Designing a nanobody against a DnaA N-terminal domain protein

An arginine, with tryptophan and tyrosine for neighbours, stands out on a mostly helical surface of our target, a DnaA N-terminal domain-containing protein from Oceanobacillus. What should a 122-residue nanobody bring to this mixture of charge and aromatic rings?

The target sequence, possibly one domain of the protein: MDVEQLWSEVLERIQQRIQKASYDTWFKNTKAVEMKDNLLIIETANEFQRDWLENRYKEQVEELLYVLTGERLKASFTIGEKMMMTSSTTEAHSQTKYIDVSDLLKKIENLERRVSELEKK

The starting nanobody: QVQLQESGGGLVQAGGSLRLSCAAAGRTFDINEMGWFRQAPGKEREFVGTMMLDGDLIYYADSVKGRFIISRDNAKNTVYLQMNSLKPEDTAVYYCAAVDEDSSYFDDYNYWGQGTQVTVSS

Modelled complex:
């Protein structure tokens, strides 16, 4: 499975469904770099793009991957090597300054579950 | 169904500040995200910034980062765009937009305000 070709197909479908401004902001500069144990690794241009894709679009990307491949693949978004080296060689400052990433992800996951419960009422 | 109404636009001198408001009415529990776009004459609409309504994640376009601040008043279902250090190139119609929590395959901004004009004179 060619990860670049797969991601190109994903991007094509997304581009047809969302506004150009949204596509250009979140998806245009992304690329898939490897597949590991059914986990597709996608590089983003910066930490905000990575964080937004992880929190806003991850589930939708994973559904589209399933539609395209028939396999239950997961997506992970990461900052490209070039962007990882643009700061002082530490992890991204804005993300590090606020909390442990694991802690943030747990909070987001809990909030998503609670919102889902409110919507079913 | 959600209605969005922007306010706060106007004429301002370069270097000045302006605060835009976007009031949401209707089924506001269905809104997950509110954002700001702008469109200058003859140009494509561009992204300014957006906020997940839990307030934990806010994105700004590079052209406004550090000058514009998105904030929210949960009690009034209102999102604000504080625009500081305004430049002539910030001149545009500014639109508020919102993402509905419907079950669509890819959620995109479903609701749009009518827009408010911001003009920055040099």
């Amino acid at each position: 499975m060619d990860v670049e070709q797969l991601w190109s197909e994903v991007l094509e479908r997304i581009q047809q469904r969302i506004q150009k401004a949204s596509y250009d902001t979140w998806f245009k500069n992304t690329k898939a770099v490897e597949m590991k144990d059914n986990l597709l690794i996608i590089e983003t241009a910066n930490e905000f793009q990575r964080d937004w894709l992880e929190n806003r679009y991850k589930e939708q990307v994973e559904e589209l991957l399933y539609v395209l491949t028939g396999e239950r693949l997961k997506a992970s978004f990461t900052i490209g090597e070039k962007m990882m080296m643009t700061s002082s060689t530490t992890e991204a400052h804005s993300q590090t300054k606020y909390i442990d990433v694991s802690d943030l992800l747990k909070k987001i996951e809990n909030l998503e579950r609670r919102v889902s419960e409110l919507e079913k009422k | 169904q959600v209605q969005l109404q922007e306010s706060g636009g106007g004429l301002v001198q370069a270097g000045g500040s302006l605060r835009l408001s976007c009031a949401a009415a209707g089924r506001t529990f269905d809104i997950n995200e509110m954002g700001w776009f702008r469109q200058a004459p003859g140009k494509e609409r561009e992204f300014v910034g957006t906020m997940m309504l839990d307030g934990d994640l806010i994105y700004y376009a590079d052209s406004v980062k550090g000058r514009f601040i998105i904030s929210r008043d949960n009690a009034k279902n209102t999102v604000y765009l504080q625009m500081n250090s305004l430049k002539p190139e910030d001149t545009a119609v500014y639109y508020c937009a919102a993402v509905d929590e419907d079950s669509s395959y890819f959620d995109d901004y479903n609701y749009w305000g009518q827009g408010t004009q911001v003009t920055v004179s040099s």

Every structure and binding effect here is computed, so treat each as a plausible guess and not as a measurement. Residues are numbered sequentially along each chain, without an antibody numbering scheme.

The arginine is target R56. At the start it forms a salt bridge with binder E33 in CDR1, the first of the nanobody's three variable loops. CDR2 lies over target W52, CDR3 reaches target Q19, Y57 and Q60, and the framework meets target K20, A21, T25 and W26. We compare each mutant with the working design, meaning the best one so far.

1. Q: What happens if we combine I58T in CDR2 with F106D in CDR3, making two hydrophobic positions polar? A: Predicted binding is reduced, and we keep the starting design. Binder I58 only grazes target F48 and W52, whereas binder F106 nestles among target I14, Y57, Q60, V61 and L64. The mutant cannot be placed reliably on the target. Putting a charge into that largely nonpolar patch is the likelier problem, but this pair alone cannot separate the two mutations.

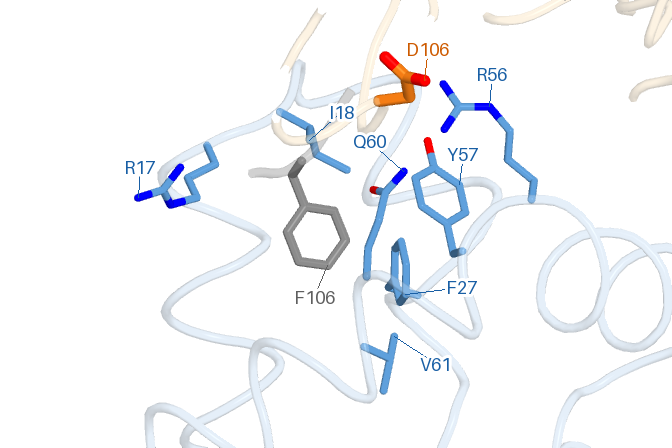
F106D laid onto the earlier pose near target Y57, Q60 and V61, with the old side chain gray, the new one orange and target residues blue. Each close-up shows one of several predicted models, with close polar atoms joined by dashes; the discussion ignores those that don't recur across predictions.

2. Q: What about D30S and E33D in CDR1, which remove one acid and shorten another? A: This mutant comes out ahead in the prediction and becomes the working design. Binder position 30 has no stable target contact before or after. Binder D33, like the glutamate it replaces, rests against target W52 and pairs with R56. The pose shifts, however: binder F47 and T50 gain target F48, and binder Y59 reaches target E47, while some packing against target K20, W52 and R56 is lost. A shorter acid may seat the nanobody differently, though the credit belongs to the pair.

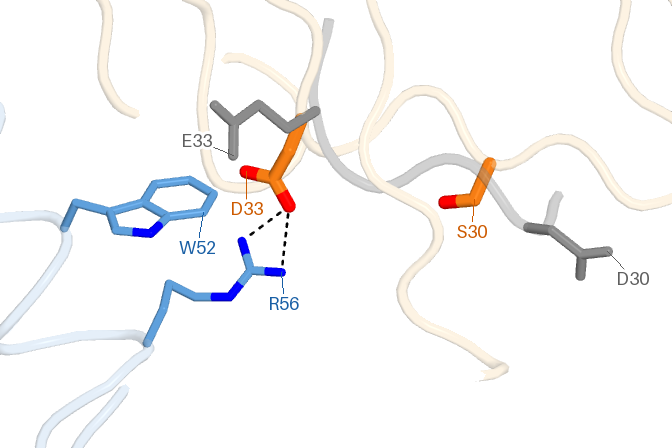
E33D and D30S, with the old binder laid onto the new pose and target W52 and R56 drawn.

3. Q: How does F106D fare by itself in this background? A: It falls far behind in the prediction and is dropped. The binder's phenyl ring lies against target R17, Y57, Q60 and L64, and with aspartate there, no convincing pose emerges. This time the mutation is isolated. A small carboxylate presumably cannot cover the same surface, and is costly to pull out of water.

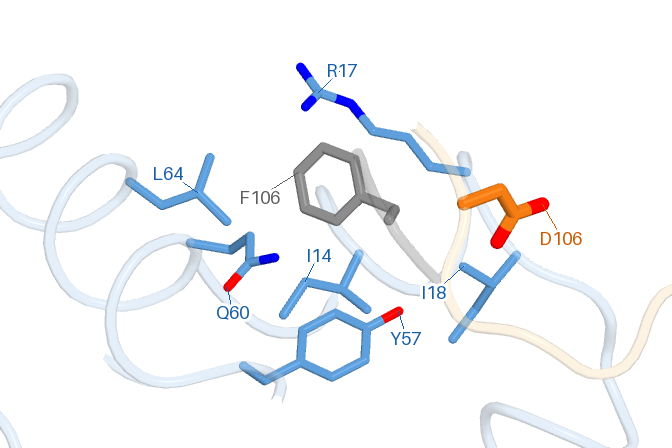
F106D laid onto the earlier pose among target I14, R17, Y57, Q60 and L64.

4. Q: Suppose we trade an acid for a ring, with D108Y in CDR3? A: Predicted binding is greatly reduced, so D108 stays. This binder aspartate sits against target I18 and Q19, hydrogen bonding to the backbone of Q19 and to S22. It thus occupies a polar niche where a target loop enters a helix. The mutant has no dependable pose, and a reasonable inference is that tyrosine is too bulky to reproduce those bonds.

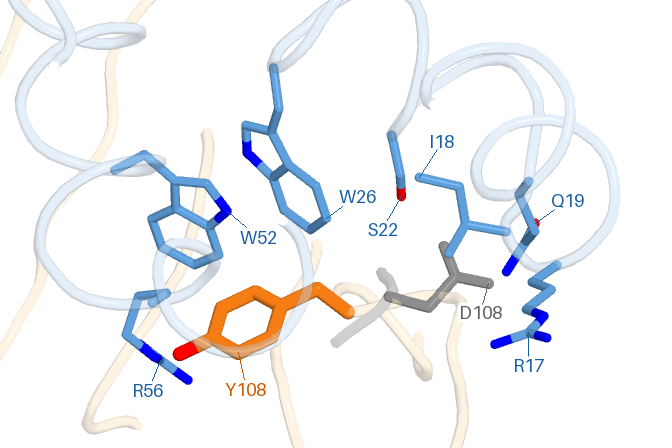
D108Y laid onto the earlier pose beside target I18, Q19, S22 and W26.

5. Q: And D108E, which keeps the charge and adds one methylene group? A: It too is expected to reduce affinity sharply, and we set it aside. Where aspartate holds target Q19 and S22, glutamate leaves the nanobody's placement uncertain. Negative charge alone is evidently insufficient. Hydrogen bonds depend on distance and angle, and the longer side chain probably carries its carboxylate past the useful spot.

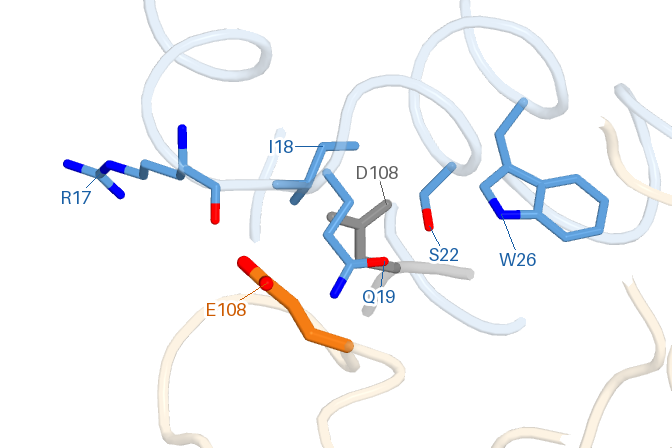
D108E with target I18, Q19 and S22 nearby.

6. Q: What do you expect from N32D, turning an amide in CDR1 into an acid? A: Predicted binding is greatly improved, and the mutation joins the working design. Neither asparagine nor aspartate touches the target consistently here. Elsewhere, binder D107 gains contact with target W26, and binder E101 loses a salt bridge to target R56. These changes do not readily explain so large a gain. An indirect effect on loop shape or electrostatics is possible.

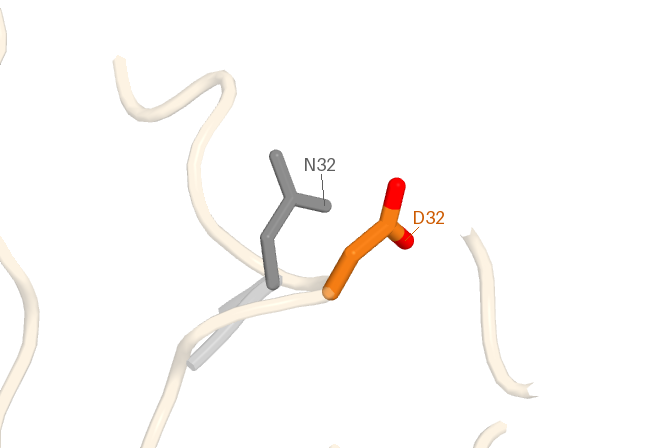
N32D on the binder, with no target residue close enough to be drawn.

7. Q: How about L57M together with I58T, side by side in CDR2? A: The pair is expected to enhance affinity, and both mutations are carried forward. Binder L57 has by now lost its initial contacts, and neither position engages the target steadily before or after this change. The pose shifts, and binder E101 regains its salt bridge to target R56, which may contribute. We cannot say which mutation matters more, but I58T can clearly be part of a favored design.

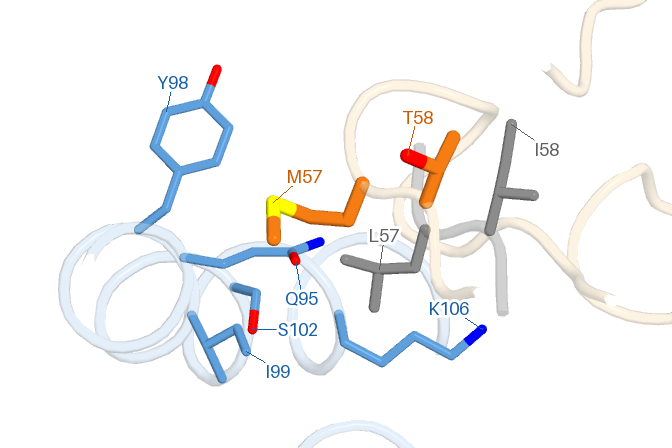
L57M and I58T, shown with target Q95, Y98, I99, S102 and K106.

8. Q: What if D33E restores the original CDR1 glutamate while Y109R puts arginine into CDR3? A: The mutant comes out far behind in the prediction, and neither mutation is kept. In the working design, binder D33 pairs with target R56. Binder Y109 leans on target S22 and W26 and makes backbone hydrogen bonds with target Q19 and S22. No trustworthy pose remains for the mutant. Losing the ring beside W26 could be responsible, as could lengthening the acid in the present pose.

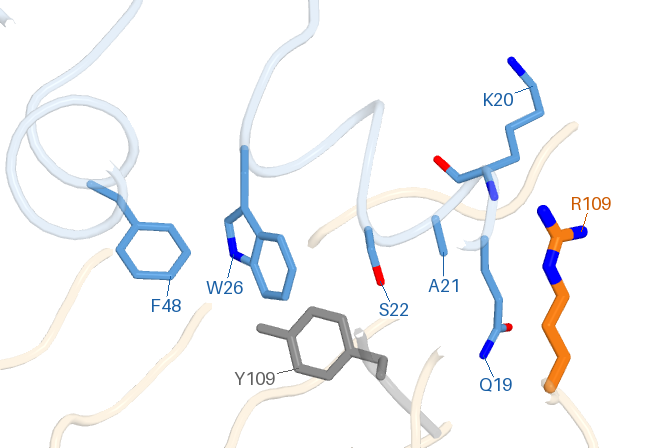
Y109R laid onto the earlier pose near target Q19, S22 and W26.

9. Q: Take a tyrosine out of CDR2 with Y59N and add one to CDR3 with D107Y: what follows? A: Predicted binding drops steeply, leaving the working design as it is. Binder Y59 lies along target E47, F48 and D51, with a hydrogen bond to D51. Binder D107 tucks against target W26, W52 and Y57, makes a backbone hydrogen bond with Y57 and forms a salt bridge with target R56. The mutant finds no clear placement. Asparagine probably lacks the reach of Y59 and tyrosine lacks the charge of D107, so either mutation might account for the loss.

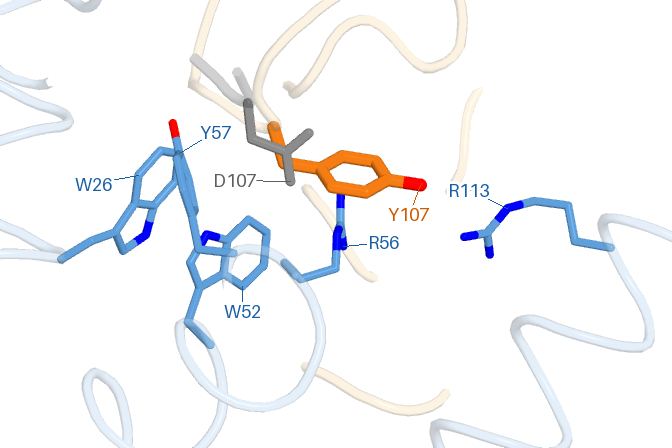
D107Y laid onto the earlier pose among target W26, W52, R56 and Y57.

10. Q: What comes of D54S in CDR2 with Y109L in CDR3? A: A large loss of affinity is expected, and we discard the pair. Binder D54 has no lasting target contact, so suspicion falls on Y109 and its fit against target S22 and W26. Leucine is hydrophobic but has no flat aromatic face. Still, this mutant's pose is too uncertain to inspect, and both the arginine and the leucine at 109 come with a second mutation, so the case for the ring is only suggestive.

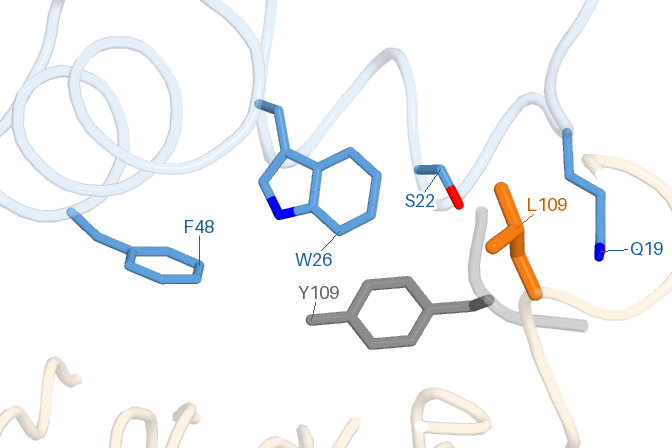
Y109L laid onto the earlier pose beside target Q19, S22, W26 and F48.

11. Q: Now pair D33E with F106Y, adding a methylene in CDR1 and a hydroxyl in CDR3: which way does it go? A: Predicted binding is much reduced, and the working design stands. Binder D33 normally meets target R56, and binder F106 fills the patch by target Y57 and L64, but the mutant yields no reliable complex. The hydroxyl may be unwelcome in that patch. Yet D33E also appears in mutant 8, so the longer acid could explain both results.

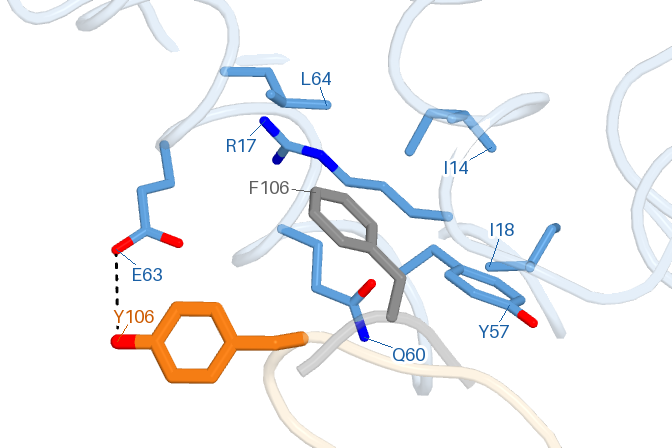
F106Y surrounded by target I14, R17, Y57, Q60, E63 and L64.

12. Q: What about a larger side chain in CDR2, L53W, with a charge reversal in CDR3, E101K? A: This mutant trails far behind in the prediction and is not adopted. Binder W53 reaches target N55 and K107, where leucine has no stable contact. Binder K101, however, replaces a salt bridge to target R56 with a nearby positive charge. The pose shifts: binder F106 gains target I14, but contacts from binder M52, Y105 and D107 to target D51, Q60 and W52, respectively, are lost. Repulsion plausibly outweighs the new packing, although the tryptophan may itself disturb the fit.

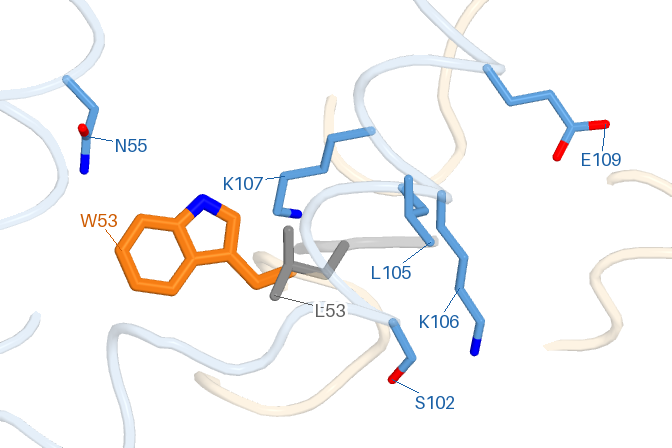
L53W near target N55, K106 and K107.

13. Q: How does the nanobody respond to T50R in CDR2 plus N110Y in CDR3? A: Computed binding is strongly reduced, so we keep neither. Binder T50 rests against target F48, while binder N110 only brushes target Q19. Both replacements are larger, and the mutant has no well-defined pose. Crowding a long, charged side chain against F48 is one possible cause, but we cannot exclude the tyrosine.

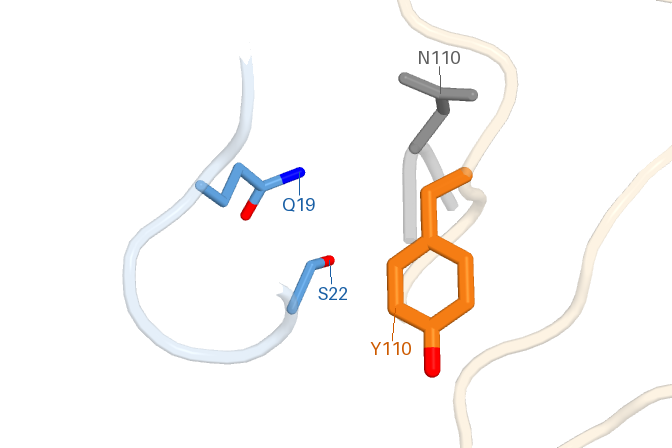
N110Y laid onto the earlier pose next to target Q19 and S22.

14. Q: What does D108H do, given that histidine can donate and accept hydrogen bonds? A: It is expected to reduce affinity greatly, and aspartate remains. The hold of binder D108 on target I18, Q19 and S22 gives way to a complex that cannot be modelled with confidence. Tyrosine, glutamate and histidine have each lost as single mutations, suggesting that this niche needs both the short reach and the carboxylate of aspartate.

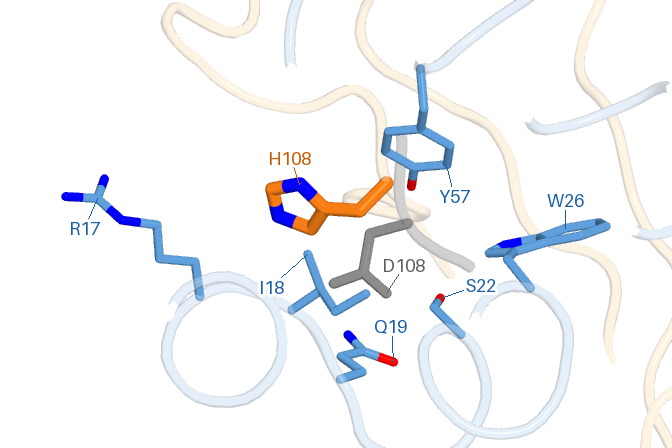
D108H beside target R17, I18, Q19 and S22.

15. Q: What happens with M52R in CDR2 and Y105G in CDR3, adding a charge and removing a ring? A: The mutant ends up far behind in the prediction and is left out. Binder M52 touches target F48, D51 and W52, whereas arginine keeps only F48 and forms no salt bridge with D51. Binder Y105 lies against target Q60 and makes a backbone hydrogen bond with it, while glycine scarcely reaches it. The shifted pose gains some packing on target F48, R56 and I14, but binder F47 leaves target F48, and binder Y59 loses target E47 and its hydrogen bond to D51. Poorer packing and a more flexible CDR3 may both contribute.

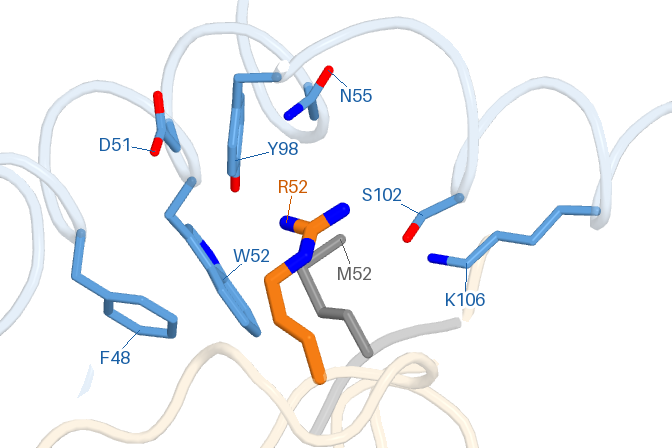
M52R with target F48, D51, W52 and N55.

The best design overall is mutant 7, which carries D30S, N32D, E33D, L57M and I58T. Its predicted binding is greatly improved over the start, and its interface is modelled with confidence.

Its sequence: QVQLQESGGGLVQAGGSLRLSCAAAGRTFSIDDMGWFRQAPGKEREFVGTMMLDGDMTYYADSVKGRFIISRDNAKNTVYLQMNSLKPEDTAVYYCAAVDEDSSYFDDYNYWGQGTQVTVSS

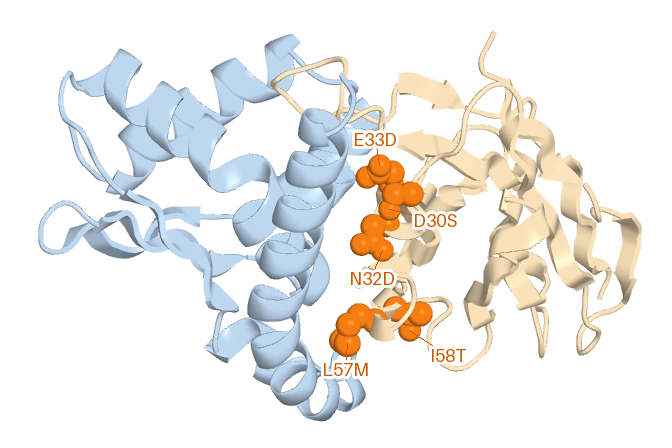
The whole final complex, with the target pale blue, the binder pale orange and side chains that differ from the start as orange spheres.

So what does this target want? The predictions most clearly favor two CDR3 residues tested by single mutations: phenylalanine at binder 106 for the patch formed by target R17, Y57, Q60 and L64, and aspartate at binder 108 for the niche at target Q19 and S22.

On the less direct evidence of paired mutations, they favor acids around target R56, supplied by binder D33, E101 and D107. They also favor uncharged packing partners: binder T50, M52 and Y59 around target F48, binder Y105 at target Q60, and binder Y109 against target W26. Away from direct contact, they prefer aspartate to asparagine at binder 32, and the combination of M57 and T58, for reasons the contacts leave open.

The predictions argue against an acid at binder 106 or a larger side chain at 108. More tentatively, they discourage a positive charge beside target R56, arginine against the target's aromatic surface, and removal of the binder's interface tyrosines.